Substitutions in a minibinder against LAMTOR5

The target is Ragulator complex protein LAMTOR5.

Target sequence: METTLEQHLEDTMKNPSIVGVLCTDSQGLNLGCRGTLSDEHAGVISVLAQQAAKLTSDPTDIPVVCLESDSGNVMIQKHDGITVAVHKMAS

Starting minibinder: DEEEEKIEAIKKTVKDLAKALFGDDDEEEEVSIDKYVVDGRPRIILNLRGSRGIRLRIEPANENHEFFNKLIKYAKKKKLKKKKKKKKKKK

Backbone model:
């Protein structure tokens, strides 16, 4: 049986510190999500990742964007036309 | 000048994301930017100070984000499968 993105999303959510996860394509289309991150966040998360990549001057550098707040951290990485966001609460 | 416009765009996008995740914050936000290079790789920290203490970090990729690689891999597989289904329908 082939492993699916949905299975990996569920596995990611098994970490008790992780309360949300989202994957989008380069157009901001939601490929899958769990928890606190949902379809309504897909577009803005994709845009933020694109903006961060444009701010760095090295196109081979793959930045990680971390939004830190009192309600946890949202970590975002864009690579190979995919954007992944994870919402972690304090351990 | 162009960099300043990119930073203002990121500020707006971060506000939109924070609003969607954490709710409204009516306080005026102050912005400070710290830029530095570590091991030839740029790091950018954008501090958006308000009642929520929001901070955006843009950092080079490192080992602490390796779980992203699995999610990116399987999101790419799902993206490719969606493309193939659309092409079959149009044929």
């Amino acid at each position: 049986m082939e492993t699916t993105l949905e299975q990996h999303l569920e596995d990611t959510m098994k970490n008790p510190s992780i309360v949300g996860v989202l994957c989008t394509d380069s157009q901001g289309l939601n490929l899958g999500c769990r928890g606190t991150l949902s379809d309504e966040h897909a577009g803005v998360i994709s845009v933020l990742a694109q903006q961060a990549a444009k701010l760095t001057s090295d196109p081979t550098d793959i930045p990680v964007v971390c939004l830190e707040s009192d309600s946890g951290n949202v970590m975002i990485q864009k690579h190979d036309g995919i954007t992944v966001a994870v919402h972690k609460m304090a351990s | 000048d162009e960099e300043e416009e990119k930073i203002e765009a990121i500020k707006k996008t971060v506000k939109d994301l924070a609003k969607a995740l954490f709710g409204d914050d009516d306080e005026e936000e102050e912005v400070s930017i710290d830029k530095y290079v570590v091991d030839g790789r740029p790091r950018i920290i954008l501090n958006l100070r308000g009642s929520r203490g929001i901070r955006l970090r843009i950092e080079p990729a490192n080992e602490n984000h390796e779980f992203f690689n699995k999610l990116i891999k399987y999101a790419k597989k799902k993206k490719l499968k969606k493309k193939k289904k659309k092409k079959k329908k149009k044929k």

All structures and effects on binding described here are computed, not measured.

The first candidate changes the binder's arginine 52 to asparagine and lysine 79 to proline. The arginine, in a loop, only grazes target Ser69 and Asp70, while the lysine, in the second helix, rests on target Asp25. Predicted binding is about the same, so the starting design remains the current lead. The proline has no steady partner, which suggests the Asp25 contact is dispensable.

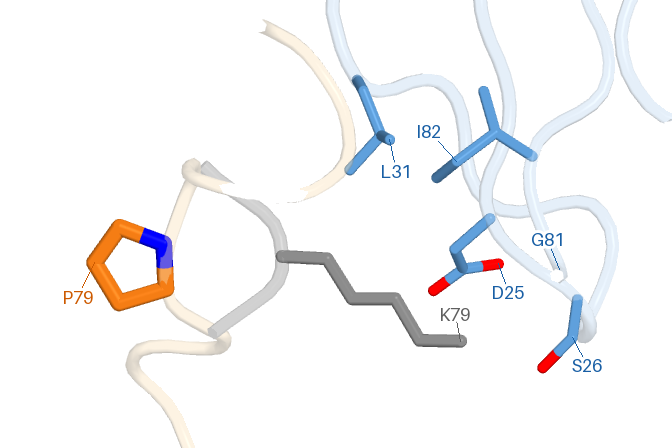
Lysine 79 to proline near target Asp25, Leu31 and Ile82, with the old side chain gray, the new one orange and target residues blue. Only one of the repeated predictions is pictured each time, with dashes for its possible hydrogen bonds; the text goes by what most predictions agree on, which may be fewer bonds.

Next come leucine 56 to lysine and lysine 78 to arginine. The third-strand leucine packs against target Leu48, Val65 and Leu67; the second-helix lysine meets target Leu5 and Leu31 and pairs with Glu6. The modelled interaction holds steady, and neither substitution is kept. Arginine preserves the charge and contacts at 78. Binder Lys56 finds no stable partner, but the pose shifts and the first helix gains contacts, which may compensate.

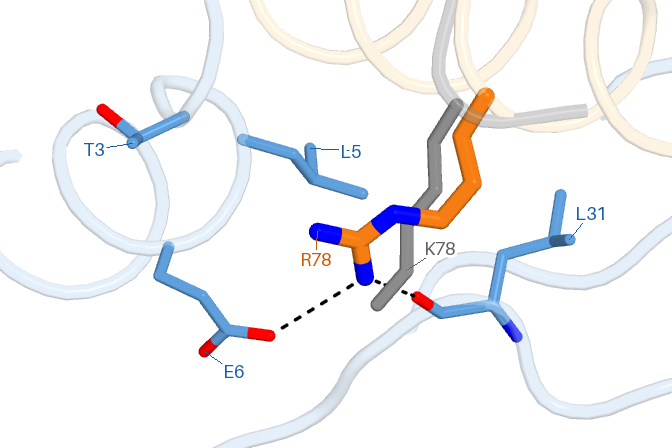
Lysine 78 to arginine beside target Leu5, Glu6 and Leu31.

This candidate combines leucine 21 to threonine, arginine 55 to lysine and leucine 56 to valine. Binder Leu21, in the first helix, touches target His41, Arg55 forms a salt bridge to target Glu68, and Leu56 covers the hydrophobic patch just described. It is predicted to bind about as well as the current lead, which stays. Threonine hydrogen-bonds to His41, valine reaches only target Leu67, and lysine retains just the backbone hydrogen bond to Glu68. Strand pairing may matter more at 55 than the salt bridge.

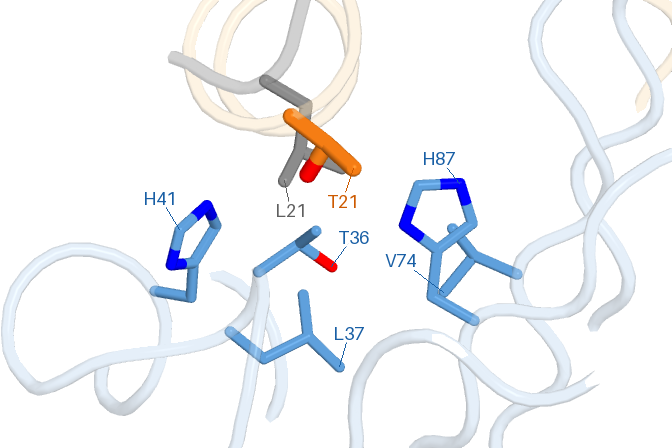
Leucine 21 to threonine among target Leu37, His41 and Val74.

Isoleucine 54 to leucine is paired with isoleucine 72 to glutamine. The former isoleucine contacts target Leu67 from the third strand, the latter target His79 and Ile82 from the second helix. The candidate is predicted to bind better and becomes the current lead, carrying both substitutions forward. Leucine adds target Ser69, while glutamine hydrogen-bonds to the backbone of target Gln77 and lies against Ile82 and Val84. An amide that satisfies a backbone group while its stem still packs is a plausible gain, though either substitution could be responsible.

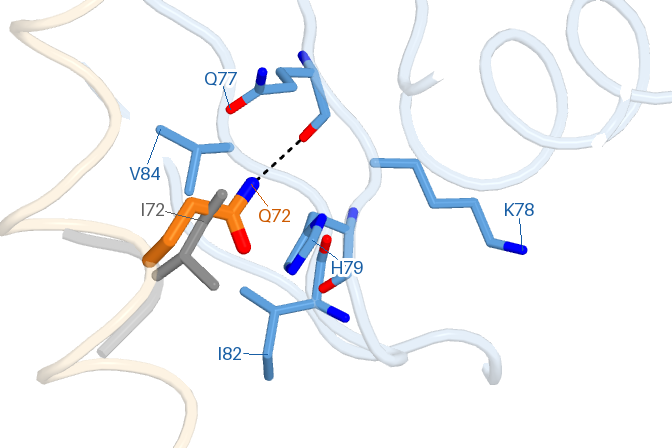
Isoleucine 72 to glutamine with target Gln77, His79, Ile82 and Val84.

Two aromatics change next: phenylalanine 22 to tryptophan and phenylalanine 68 to valine. The first-helix ring at 22 touches target Ser69 and Ser71, and the second-helix ring at 68 spans target Val64, Met75, Ile76, Gln77 and Val84. Predicted binding hardly moves, so the pair is dropped. Tryptophan adds target Leu67, Gly72 and Val74 and a hydrogen bond to His87, whereas valine gives up Val64 and Ile76. A gain and a loss may be cancelling.

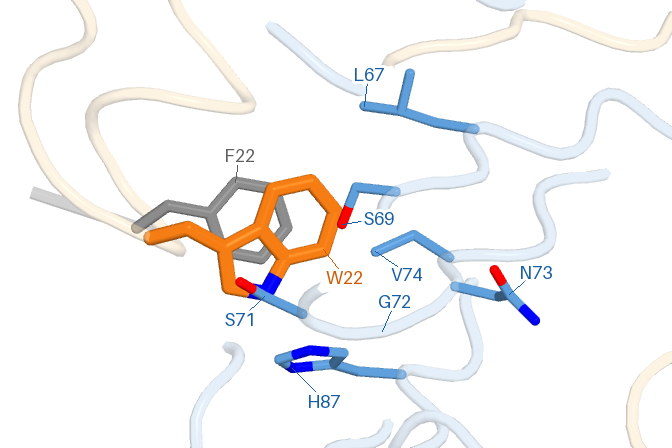
Phenylalanine 22 to tryptophan with target Leu67, Ser69, Val74 and His87.

Isoleucine 58 to tyrosine comes with lysine 76 to leucine. The third-strand isoleucine sits against target Ala52 and Val65, and the second-helix lysine touches target Ile82 and forms a salt bridge to Asp80. The modelled interaction gets weaker. Tyrosine loses both partners and merely brushes target Val64, perhaps because it is too large for the site. Leucine keeps Ile82 but cannot replace the charge pair.

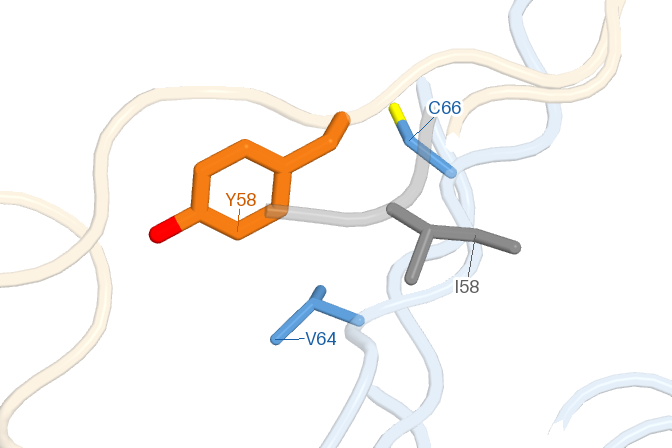
Isoleucine 58 to tyrosine near target Val64 and Cys66, with the old binder overlaid on the new pose.

The next substitutions are isoleucine 33 to phenylalanine, tyrosine 74 to tryptophan and alanine 75 to lysine. The first-strand isoleucine has no steady target contact. In the second helix, the tyrosine lies on target Thr3, Leu5 and His8, and the alanine on Leu5, Cys23 and Ile82. This is a poorer predicted binder. Tryptophan and lysine hydrogen-bond to the target backbone at Thr3 and Asp80 respectively, but position 75 loses Leu5 and Cys23. A long, charged side chain probably suits that hydrophobic spot less than alanine does.

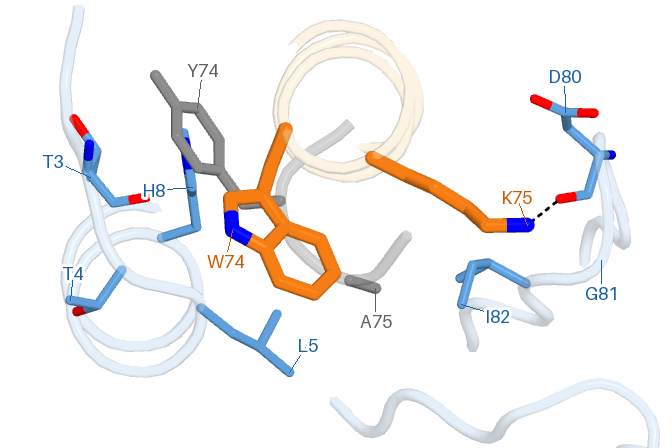
Tyrosine 74 to tryptophan and alanine 75 to lysine with target Thr3, Leu5, His8, Asp80 and Ile82.

In the first helix, leucine 17 to valine accompanies phenylalanine 22 to tryptophan. The leucine contacts target His41, Val44, Ile45 and Leu67, and the phenylalanine target Ser69 and Ser71. The candidate is predicted to bind much like the current lead and is not adopted. Tryptophan again spreads across more surface, while the shorter valine loses His41 and Ile45, possibly offsetting any benefit.

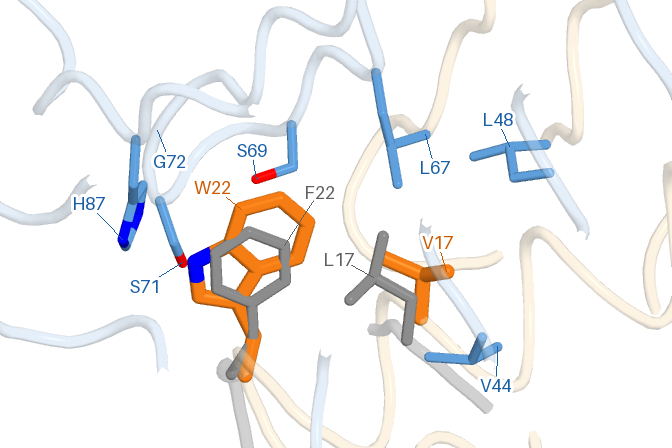
Phenylalanine 22 to tryptophan and leucine 17 to valine with target Val44, Leu67, Ser69 and Ser71.

Another candidate has isoleucine 10 to arginine, isoleucine 58 to leucine and histidine 65 to arginine. Binder Ile10, in the first helix, touches target Gln51 and Leu55, Ile58 touches target Ala52 and Val65, and the loop histidine touches target Val64. It is predicted to bind far worse. Positions 10 and 58 keep their partners, the leucine even adding Leu55, while binder Arg65 leaves Val64. The contacts do not explain so large a drop, though placing charges beside hydrophobic surface may contribute.

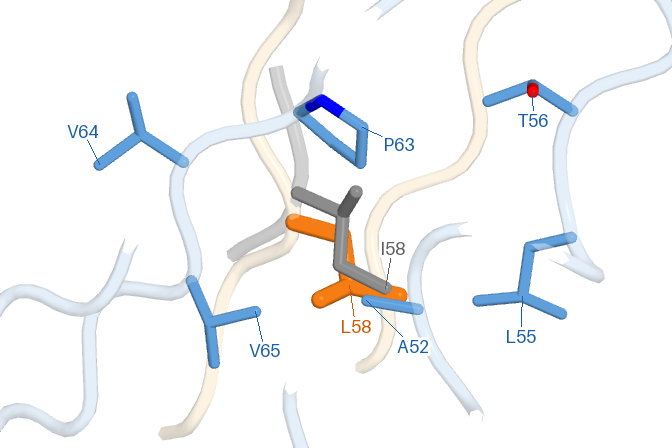
Isoleucine 58 to leucine among target Ala52, Leu55 and Val65.

Leucine 21 to tyrosine is tried with arginine 57 to glutamine. The leucine rests on target Leu37 and His41; the third-strand arginine pairs with the backbone of target Cys66 and forms a salt bridge to Glu68. The modelled interaction weakens. Tyrosine gains hydrogen bonds to target Thr36 and His87, while glutamine keeps the backbone pairing but offers Glu68 only a neutral hydrogen bond. The lost charge pair or the cost of burying a hydroxyl could outweigh the added contacts.

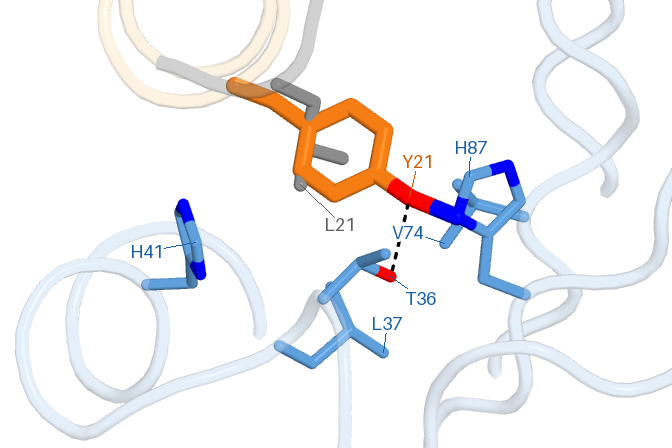
Leucine 21 to tyrosine with target Thr36, Leu37, His41 and His87.

Then come isoleucine 10 to methionine, alanine 61 to arginine and tyrosine 74 to isoleucine. The old residues respectively touch target Gln51 and Leu55, bond from a loop to the backbone of target Ile62, and cover target Thr3, Leu5 and His8. The result is a poorer predicted binder. Methionine adds target Leu48 and Ala52, and arginine adds Gln77, but isoleucine loses Thr3. Other second-helix residues also shed contacts, so that helix may be seated less well.

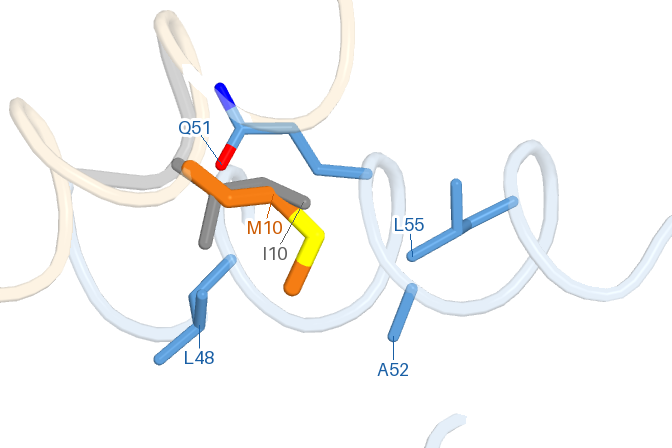
Isoleucine 10 to methionine against target Leu48, Gln51, Ala52 and Leu55.

Within the second helix, the next candidate makes phenylalanine 68 to valine, tyrosine 74 to glycine and lysine 76 to leucine. These residues engage, in order, the target patch around Met75, the target's N-terminal region, and target Asp80 and Ile82. It is predicted to bind worse. Valine retains only target Gln77 and Val84, and the other two scarcely reach the surface. Removing two rings and a salt bridge likely costs too much, and glycine may also loosen the helix.

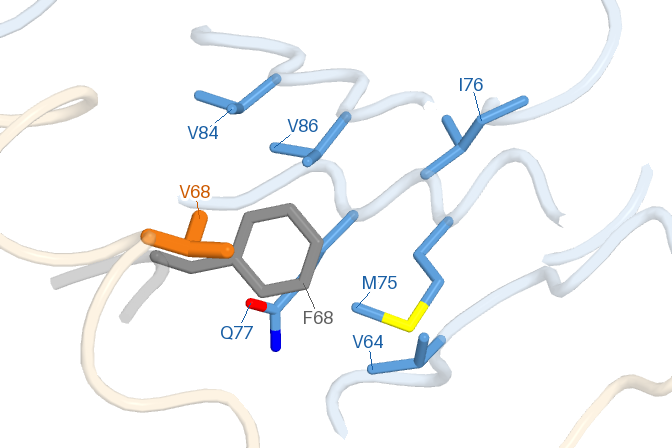
Phenylalanine 68 to valine with target Val64, Met75, Gln77 and Val84.

Isoleucine 44 to valine is combined with lysine 70 to glutamine. The second-strand isoleucine contacts target Leu55 and Thr56, and the second-helix lysine skims target His8. The modelled interaction is essentially unchanged, as is the current lead. Both new residues make only glancing contact with the same partners, suggesting that these positions tolerate modest changes.

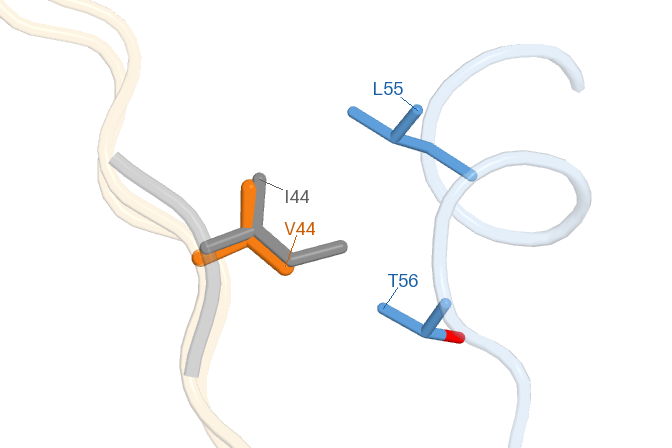
Isoleucine 44 to valine beside target Leu55 and Thr56.

This candidate carries alanine 20 to methionine, phenylalanine 22 to tryptophan and arginine 52 to proline. The first-helix alanine hardly reaches target Glu40 and His41, the phenylalanine touches target Ser69 and Ser71, and the loop arginine grazes target Asp70 and Ser71. The modelled interaction gets stronger, and all three substitutions enter the current lead.

Methionine now lies against target Glu40, His41 and Val44. Tryptophan keeps the serines, adds target Leu67, Gly72, Asn73 and Val74, and hydrogen-bonds to His87, as its indole NH allows. Proline touches little, but neighbouring binder Gly53 gains backbone hydrogen bonding to Asp70, perhaps because the loop is stiffer. Tryptophan brought no net gain when paired with substitutions that shrank other contacts, so the credit belongs to the combination.

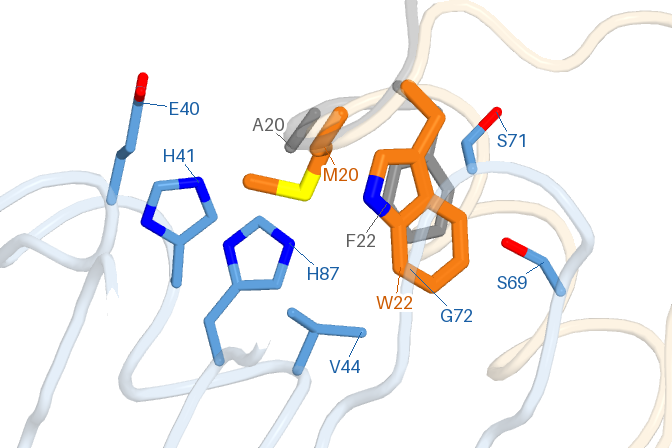
Phenylalanine 22 to tryptophan and alanine 20 to methionine with target Glu40, His41, Val44, Ser69 and His87.

Next are isoleucine 10 to leucine, phenylalanine 68 to tyrosine and glutamine 72 to serine. The isoleucine touches target Gln51 and Leu55, the phenylalanine covers the target's Met75 patch, and the glutamine bonds to the backbone of target Gln77. This candidate is predicted to bind worse. Leucine trades Leu55 for target Leu48, tyrosine bonds to the Met75 backbone but loses target Val64 and Ile76, and serine drops the Gln77 bond, probably being too short. Any of these could contribute.

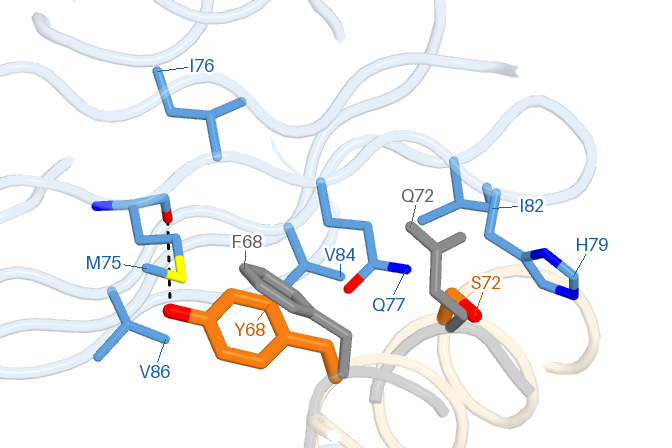
Phenylalanine 68 to tyrosine and glutamine 72 to serine with target Met75, Gln77, His79 and Ile82.

Leucine 71 to isoleucine and lysine 82 to arginine both fall in the second helix. The leucine packs against target His8, Leu9 and Val84, while the lysine just brushes target Asn30 and Leu31. Predicted binding stays level, and neither is kept. Isoleucine loses Leu9 but holds the other partners, and arginine remains peripheral, so preserving the chemistry seems sufficient here.

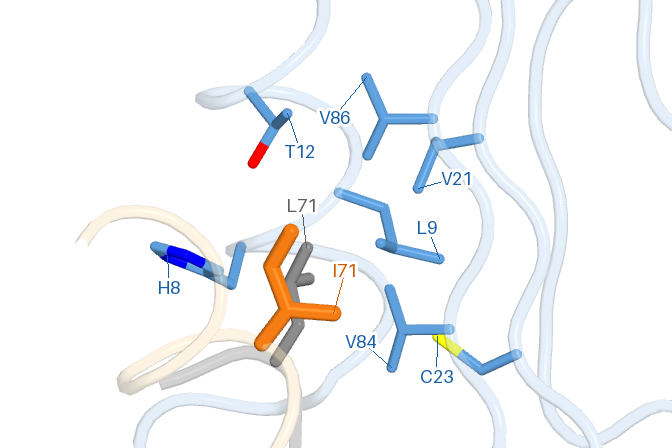
Leucine 71 to isoleucine among target His8, Leu9 and Val84.

Phenylalanine 67 to aspartate joins tyrosine 74 to glycine and lysine 76 to leucine. This second-helix phenylalanine rests on target Met75 and Val86, the tyrosine on target Thr3, Thr4, Leu5 and His8, and the lysine on target Asp80 and Ile82. The modelled interaction gets weaker. Aspartate makes no lasting contact, glycine makes very little, and leucine keeps only Ile82. Lost aromatic packing and a lost salt bridge are again the likely causes, though their shares cannot be separated.

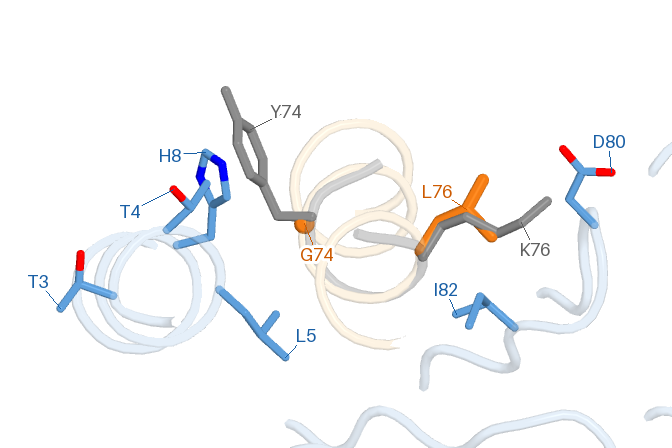
Tyrosine 74 to glycine and lysine 76 to leucine with target Leu5, His8, Asp80 and Ile82.

Histidine 65 to leucine, phenylalanine 68 to arginine and alanine 75 to methionine come together. The histidine touches target Val64, the phenylalanine the target's Met75 patch, and the alanine target Leu5, Cys23 and Ile82. They make a poorer predicted binder. Leucine has no steady partner, arginine contacts only target Gln77 and His79, and methionine retains just Ile82. The patch probably disfavors a charge, and position 75 again appears short of room.

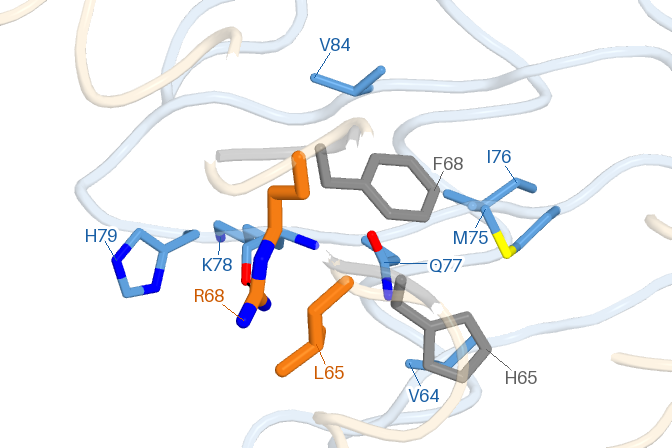
Phenylalanine 68 to arginine and histidine 65 to leucine with target Val64, Met75, Gln77 and His79.

Another candidate changes leucine 54 to alanine, leucine 56 to tyrosine and lysine 91 to glutamine. Both third-strand leucines touch target Leu67, the one at 56 also meeting Leu48 and Val65, while the terminal lysine has no steady contact. It is predicted to bind far worse. Tyrosine lies against target Glu68, alanine only grazes it, and glutamine stays uninvolved. Since lysine and valine were tolerated at 56, the likely trouble is the ring's bulk or the loss of both leucines at once.

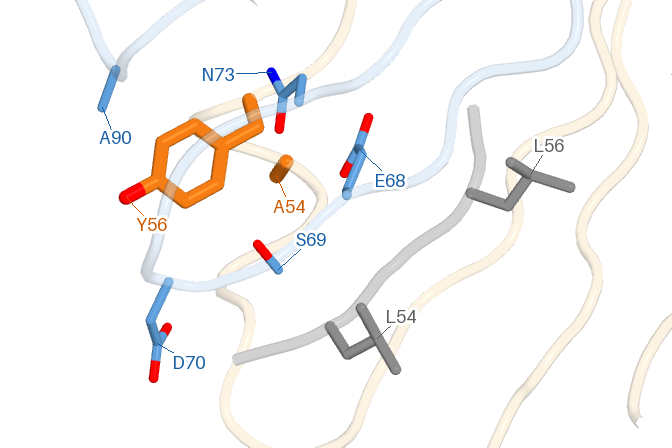
Leucine 56 to tyrosine and leucine 54 to alanine near target Glu68, Ser69 and Asp70, with the old binder overlaid on the new pose.

The best design overall carries alanine 20 to methionine, phenylalanine 22 to tryptophan, arginine 52 to proline, isoleucine 54 to leucine and isoleucine 72 to glutamine. It is predicted to bind far better than the start, and its interface is modelled with confidence.

Final sequence: DEEEEKIEAIKKTVKDLAKMLWGDDDEEEEVSIDKYVVDGRPRIILNLRGSPGLRLRIEPANENHEFFNKLQKYAKKKKLKKKKKKKKKKK

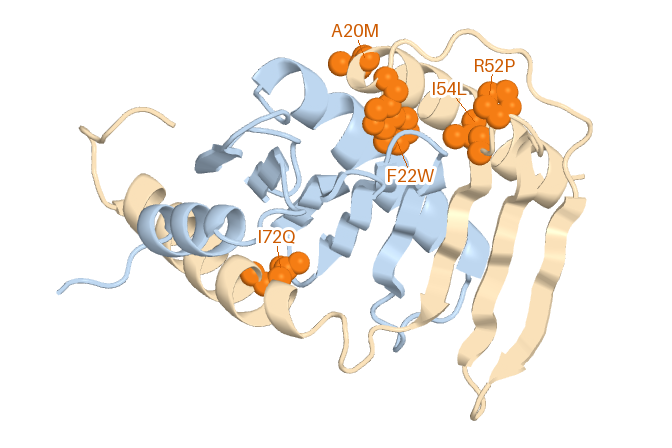
The whole final complex, with the target pale blue, the binder pale orange and side chains that differ from the start as orange spheres.

Against this target, the predictions favor a binder strand that pairs with the backbone of target Val64, Cys66 and Glu68, flanked by two well-packed helices. On that strand they favor aliphatic residues at binder positions 54, 56 and 58, with arginine at 57 facing target Glu68. In the first helix they favor isoleucine at 10, leucines at 17 and 21, and methionine at 20 together with tryptophan at 22, alongside proline in the loop at 52. In the second helix they favor aromatics at 67, 68 and 74, an aliphatic residue at 71, glutamine at 72 to reach the target backbone, a small residue at 75, and lysine at 76 opposite target Asp80.

The predictions lean against charges at binder positions 10, 65, 67 and 68, tyrosine at 56 or 58, long side chains at 75, and stripping the second helix of its rings and salt bridge. Positions 44, 55, 70, 79 and 82 look more forgiving. Every candidate changes several residues together, so each of these preferences is an inference from combinations.